Biochemist: This site on the bacterial citrate lyase acyl carrier protein combines a strand edge, whose backbone offers hydrogen bonds, with helices bearing lysines and a methionine. How does a nanobody satisfy polar, charged and greasy groups at once? Here are the sequences, numbered sequentially rather than by an antibody scheme.

Target: MEILKPAKAGTLESSDIYITIYPNESEGINIKLESIVMKQFGSQIKRVITKTLEEMGVENADVIAVDKGALDCTIQARVEAAAIRSSK

Starting nanobody: QVQLVESGGGLVQAGGSLRLSCAASGRTFYIDRMGWFRQAPGKEREIVGAINLDDGTTYYADSVRGRVTISRDYAQNTVYLQMNSLKPEDTAVYYCAATEIYSTRGNPPQEYYKYWGQGTQVTVSS

Structure prediction before any mutation:
């Protein structure tokens, strides 16, 4: 799957994560994360985002993520939605 | 905000060793990676190496590979650059830099580094 245009998914509400995804010029996956649980779960959140994109066959994307305490399954769902929307 | 302060620069003879330190303060848990860069007179700034603060993975530029080691003191938010077998061509201002951006690339572009220290001079005499 190739990221072809900017797209977003999720909200800034409690227990959600707001994902914005952008194409890049073969610069790998790059994630800027802001999270209310950054200290405890920041590395885990970045890993879920990365793994989700890799499993979808995405090699190159810039991601801005704003997390308000989303569960891993919510993070996965929002990343999948943003990637699908960006590939069309 | 993150503030970075380098220390440990100075004059050293060729073949010698020097240890640089970079102390980070402020919102440091947002930092994904810290790196060391250098700029010699009349040359472009270049990466020396970097360390990912989550898993400790290191990157070293070919020009210094085998002669430098980057390590961290987790408790004090401090990163070290140990330089051995120094050569006159290692003479430069050495900068500590940090980024909040995680990258699957081993060495993200210099433009990703948002925070920079003031630099510390290293002079290697022949």
């Amino acid at each position: 799957m190739e990221i072809l245009k900017p797209a977003k998914a999720g909200t800034l509400e409690s227990s959600d994560i707001y994902i914005t995804i952008y194409p890049n010029e073969s610069e790998g996956i790059n994630i800027k994360l802001e999270s209310i649980v950054m200290k405890q779960f920041g590395s885990q959140i970045k890993r879920v985002i990365t793994k989700t994109l890799e499993e979808m066959g995405v090699e190159n994307a810039d991601v801005i993520a704003v997390d308000k305490g989303a569960l891993d399954c919510t993070i996965q769902a929002r990343v999948e939605a943003a990637a699908i929307r960006s590939s069309k | 905000q993150v503030q970075l302060v380098e220390s440990g620069g100075g004059l050293v003879q060729a073949g010698g060793s020097l240890r640089l330190s970079c102390a980070a303060s402020g919102r440091t848990f947002y930092i994904d990676r810290m790196g060391w860069f250098r700029q010699a007179p009349g040359k472009e700034r270049e990466i020396v190496g970097a360390i990912n603060l989550d898993d400790g993975t290191t990157y070293y530029a070919d020009s210094v590979r085998g002669r430098v080691t980057i390590s961290r003191d987790y408790a004090q938010n401090t990163v070290y650059l140990q330089m051995n077998s120094l050569k006159p061509e290692d003479t430069a201002v050495y900068y500590c830099a940090a980024t909040e951006i995680y990258s699957t690339r081993g060495n993200p572009p210099q433009e990703y580094y948002k925070y920079w220290g003031q630099g510390t001079q290293v002079t290697v005499s022949s």

Structural biologist: All the structures are computed, and each effect comes from a model's assessment of the interface, not from measurement. In the starting design, our first reference, CDR3 runs along the target's I29 to I31. CDR1 covers the target's M38 and K39, while the binder's D32 and D54 pair with the target's K46.

Biochemist: The first round is Y112→I, in the binder's CDR3. What happens?

Structural biologist: It is predicted to bind more weakly. The tyrosine lies against the target's N30 and hydrogen-bonds to both N30 and E27. Isoleucine has neither ring nor hydroxyl and keeps no lasting contact. Small gains elsewhere, including a hydrogen bond from the binder's R105 to the target's E27 backbone, apparently do not compensate.

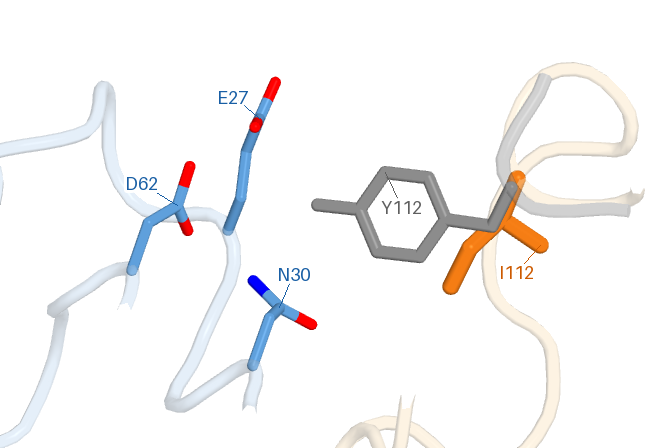
Y112→I near the target's E27, N30 and D62, with the old side chain gray, the new one orange and target residues blue. Here and below, any dashes link polar atoms that lie close in one sampled model; only those that persist from model to model count as bonds in the text.

Biochemist: What about D54→N + Y102→L + T104→I, across CDR2 and CDR3?

Structural biologist: Predicted binding is far weaker, and the model cannot place the nanobody reliably. In the reference, D54 bonds to the target's S43 and K46, while Y102 and T104 pair backbone to backbone with the target's I31 and I29. The replacements remove a charge, a ring and hydroxyl groups together, so the blame cannot be divided.

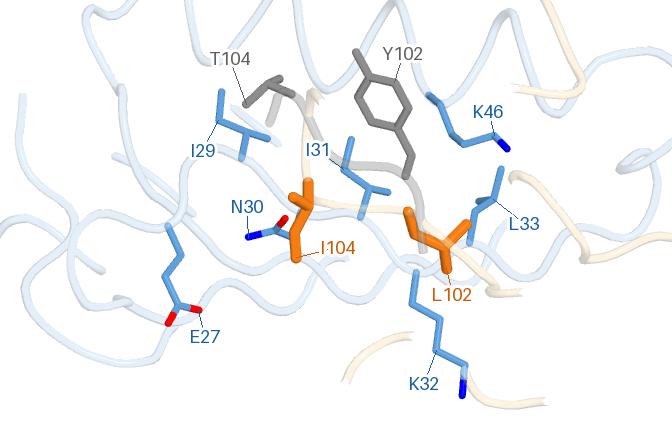
Y102→L and T104→I, overlaid on the earlier pose, near the target's I29, I31 and K46.

Biochemist: And T104→W alone?

Structural biologist: That is expected to reduce affinity sharply, leaving no trustworthy pose. Threonine nestles against the target's I29 and hydrogen-bonds to its backbone. A bulky indole probably cannot fit where the chains approach so closely.

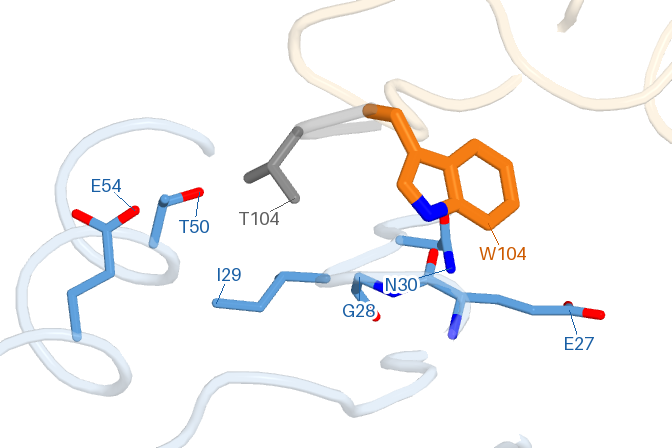
T104→W, overlaid on the earlier pose, near the target's I29, T50 and E54.

Biochemist: How does D54→E + S103→G fare?

Structural biologist: It is predicted to bind much more weakly, and its placement is uncertain. Glutamate keeps the charge but may overreach the target's S43 and K46. Glycine gives up serine's hydrogen bond to the target's N30 and could loosen the loop. Either might be responsible.

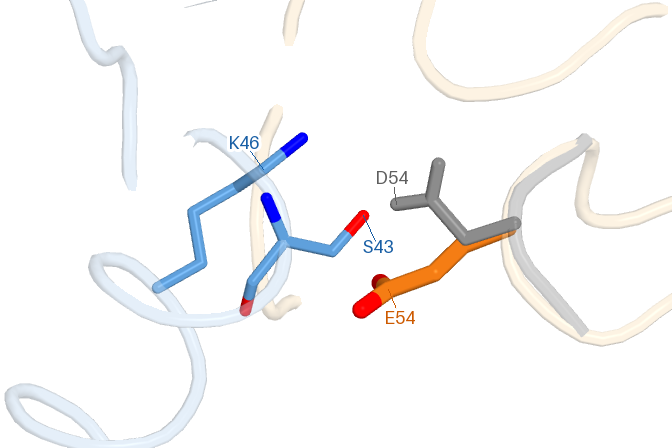
D54→E, overlaid on the earlier pose, beside the target's S43 and K46.

Biochemist: What does Y112→H do?

Structural biologist: Predicted binding falls steeply, with no dependable pose. Histidine is aromatic and polar, but shorter, so it may not reach the target's E27 and N30 as tyrosine does. The contacts do not explain why it fares worse than isoleucine.

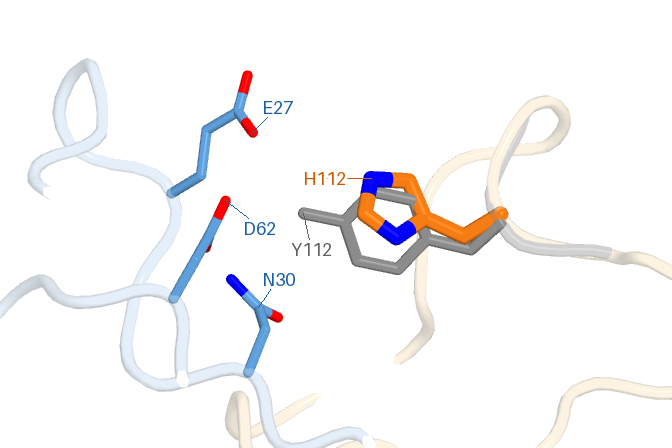
Y112→H, overlaid on the earlier pose, near the target's E27, N30 and D62.

Biochemist: Next is I101→L + R105→S, both in CDR3.

Structural biologist: The pair is expected to reduce affinity greatly, and the model settles on no convincing arrangement. I101 rests against the target's N30, and R105 against its E27. Serine lacks arginine's reach and charge, while leucine moves a branch point; this round cannot separate those effects.

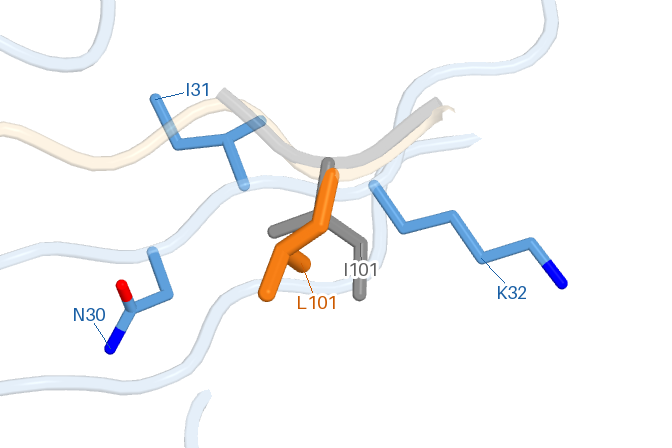
I101→L beside the target's N30, I31 and K32.

Biochemist: What comes of F29→Y + G106→K, in CDR1 and CDR3?

Structural biologist: This is predicted to bind more tightly and becomes the reference. The binder's Y29 covers the target's M38 and K39 as phenylalanine did, a ring suiting their long aliphatic portions. Position 106 has no persistent contact before or after. The target's E34 gains a salt bridge from the binder's R27 and a hydrogen bond from its Y30. CDR1 may be better seated, though neither replacement can claim that alone.

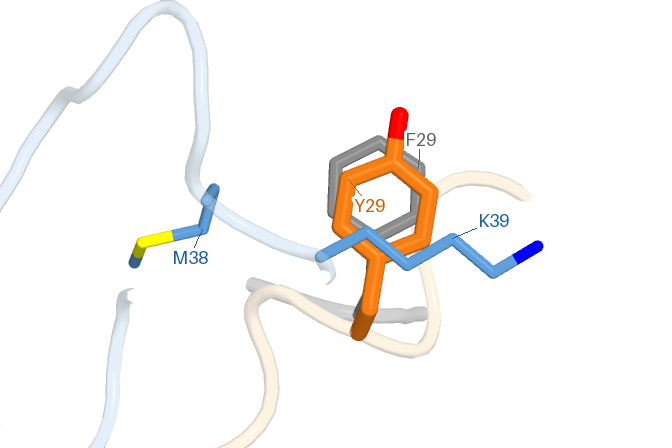
F29→Y beside the target's M38 and K39.

Biochemist: Then Y29→D + Y30→Q + S103→R?

Structural biologist: Predicted binding is much weaker, without a credible pose. Both rings against the target's M38 disappear, and Y30 was also hydrogen-bonding to the target's E34 and S35 backbone. Meanwhile, a long arginine replaces the small serine bonded to the target's N30. Lost packing and crowding are both plausible causes.

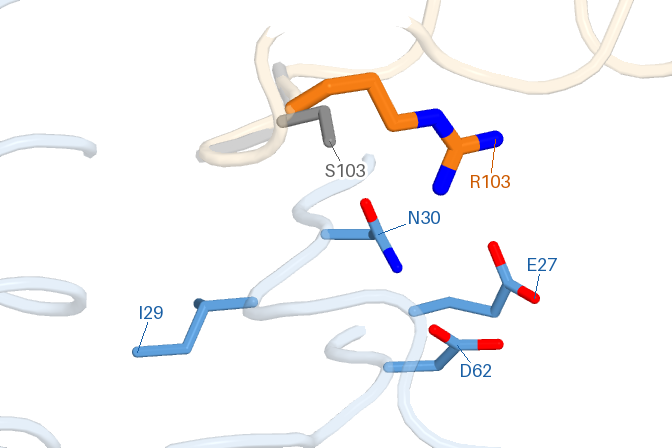
S103→R near the target's E27, I29, N30 and D62.

Biochemist: How about M34→T + T57→S + Q110→M, one in each CDR?

Structural biologist: Together they are expected to enhance affinity, and all are carried forward. None of these positions holds a steady contact with the target, before or after. The binder's D54 now lies snugly against the target's S43, but its E100 comes near the like-charged target E34. The contacts offer no clear explanation; an indirect effect on loop shape is possible.

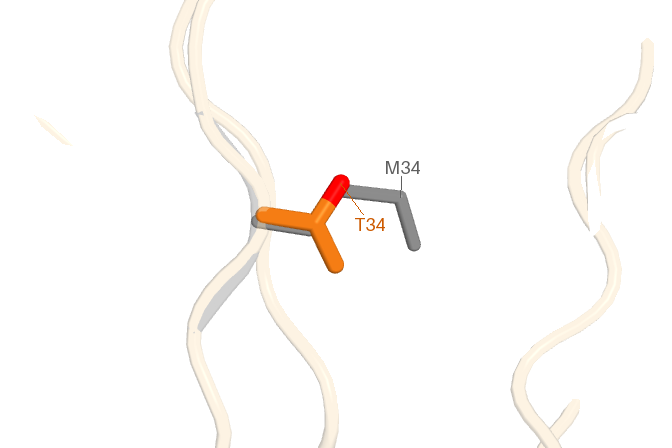
M34→T, with no target residue close enough to be drawn.

Biochemist: What is the result of Y29→L + I101→V + T104→D?

Structural biologist: The variant is predicted to bind far more weakly, and cannot be positioned with confidence. Leucine removes the ring against the target's M38 and K39, and valine shortens a side chain that only grazes the target's strand. Aspartate puts a charge where threonine meets the target's I29, which could be costly, but nothing here isolates it.

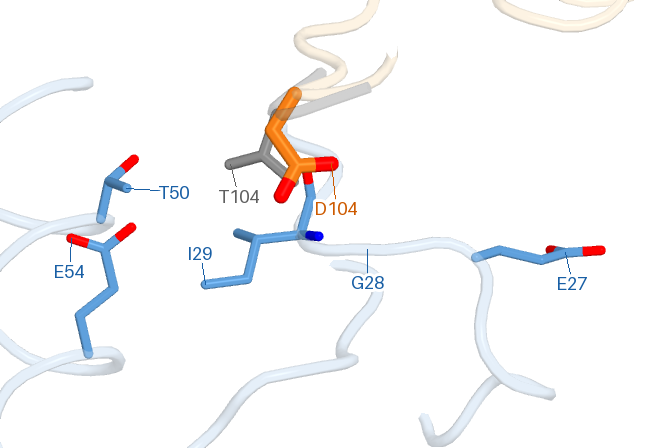
T104→D, overlaid on the earlier pose, near the target's I29, T50 and E54.

Biochemist: And I101→L by itself?

Structural biologist: Predicted binding is weaker, so isoleucine stays. Leucine actually presses more fully against the target's N30, I31 and K32, which isoleucine just brushes. More contact need not help. Perhaps branching at the beta carbon, which favors an extended backbone, suits this stretch of CDR3.

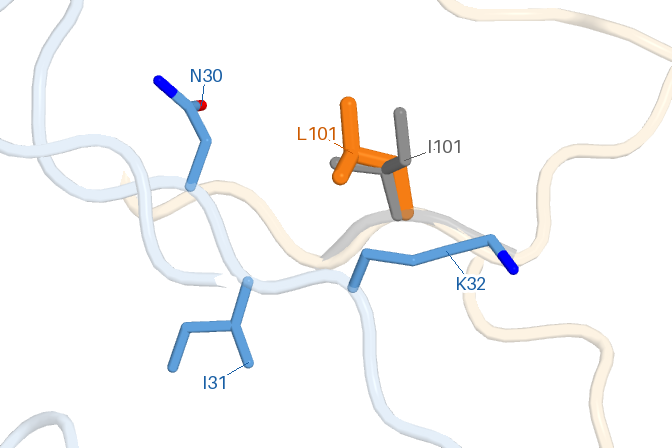
I101→L alongside the target's N30, I31 and K32.

Biochemist: What does the binder's D32→S do, in CDR1?

Structural biologist: It is expected to enhance affinity, giving a new reference. The salt bridge from this position to the target's K46 is lost, and serine hardly reaches the lysine. However, the binder's D54 keeps its own bridge and now also lies against K46, and the binder's K114 is no longer close to the like-charged target K32. One well-placed carboxylate may serve K46 better than two crowded together.

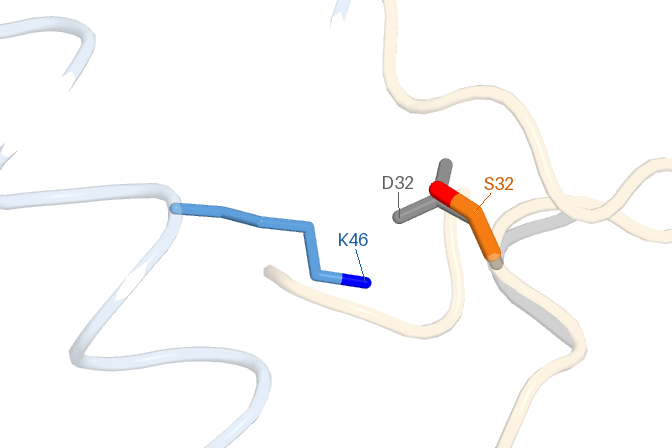
D32→S beside the target's K46.

Biochemist: How does I101→V do alone?

Structural biologist: Predicted binding is essentially unchanged, and the reference keeps isoleucine. Both side chains only skim the target's N30 and I31. Valine is also beta-branched, which fits the idea that shape matters more here than contact area.

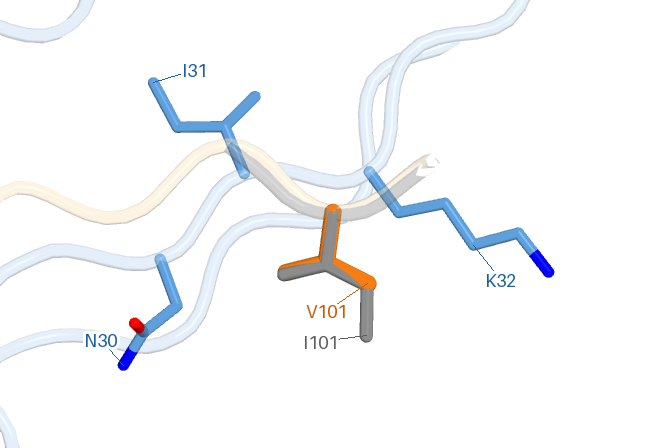
I101→V near the target's N30, I31 and K32.

Biochemist: And S32→V in the binder?

Structural biologist: That is predicted to bind much more weakly. Valine makes fuller contact with the target's K46 than serine does, while the binder's D54 loses its packing there. Since serine also outperforms aspartate, this position seems best kept small and neutral, leaving K46 to D54.

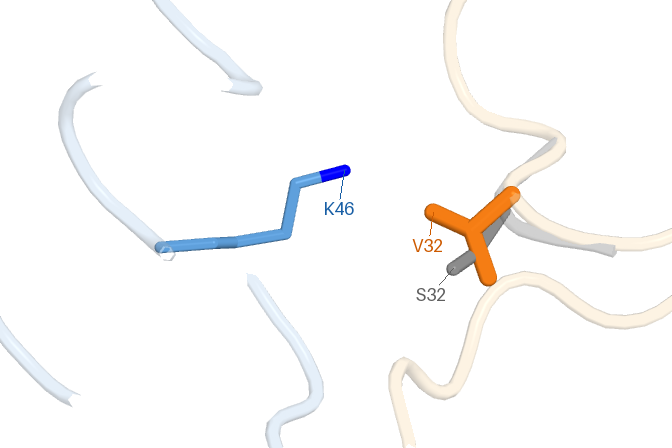
S32→V beside the target's K46.

Biochemist: What if the replacements are S32→V + S103→R + R105→Q?

Structural biologist: Again predicted binding is far weaker, now with no reliable pose. The valine is already damaging alone, so we learn little about the others. They alter the serine bonded to the target's N30 and the arginine that lies along the target's E27 and bonds to its backbone.

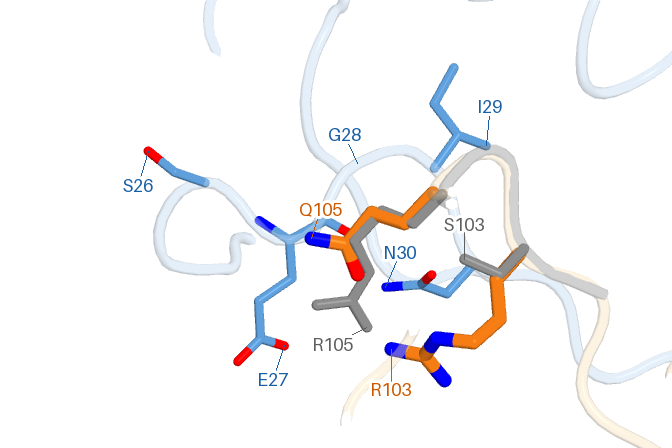
S103→R and R105→Q near the target's E27, I29 and N30.

Biochemist: What about Y102→L on its own?

Structural biologist: It is expected to reduce affinity severely, and the binding geometry becomes uncertain. Tyrosine pairs its backbone with the target's I31 while its side chain spans I31 and K46, linking strand and helix. Leucine could make the same backbone bond, so the loss probably reflects the missing phenol ring.

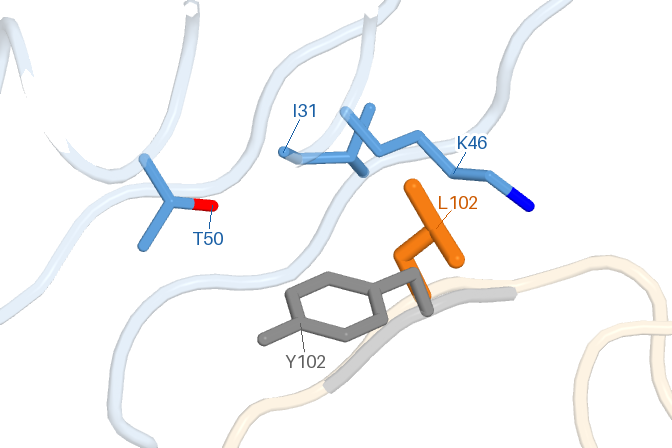
Y102→L, overlaid on the earlier pose, near the target's I31, K46 and T50.

Biochemist: And Y29→R + E100→N + Y112→F?

Structural biologist: This is predicted to bind far more weakly, and the pose shifts. The binder's R29 leaves the target's M38 and K39 and only glances off its K32. The binder's F112 loses tyrosine's hold on the target's N30, and Y30 loses its bond to the target's S35 backbone. N100 removes a like-charge pairing with the target's E34, but any benefit is hidden in the combination.

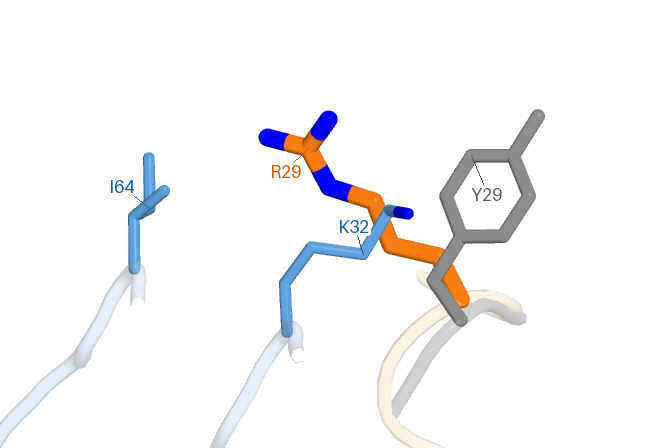
Y29→R, with the old binder overlaid on the new pose, near the target's K32 and I64.

Biochemist: Which design is best overall?

Structural biologist: The one carrying F29→Y + D32→S + M34→T + T57→S + G106→K + Q110→M. It is predicted to bind far more tightly than the start, with a confidently modelled interface.

Final nanobody: QVQLVESGGGLVQAGGSLRLSCAASGRTYYISRTGWFRQAPGKEREIVGAINLDDGSTYYADSVRGRVTISRDYAQNTVYLQMNSLKPEDTAVYYCAATEIYSTRKNPPMEYYKYWGQGTQVTVSS

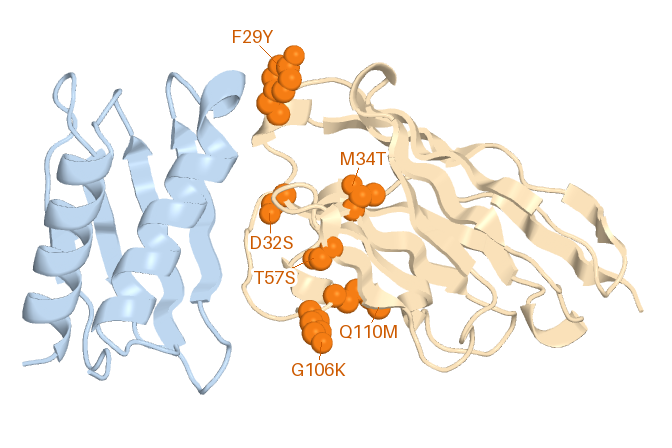
The whole final complex, with the target pale blue, the binder pale orange and side chains that differ from the start as orange spheres.

Biochemist: So what does this target want from a binder?

Structural biologist: The predictions favor a CDR3 paired with the target's I29 to I31 strand: a beta-branched residue at binder position 101, tyrosine at 102 and compact threonine at 104. They favor Y112 against the target's N30. S103 also bonds to N30, and R105 to the target's E27, though neither is varied alone.

In CDR1, the favored design sets aromatic rings at 29 and 30 against the target's M38, with R27 and Y30 engaging the target's E34. The target's K46 is best served by the binder's D54, with a small, neutral serine at binder position 32.

The predictions argue against great bulk at 104, leucine at 101 or 102, valine at 32, and isoleucine or histidine at 112. At this site, an extra contact or salt bridge seems worthwhile only if it leaves its neighbors well placed.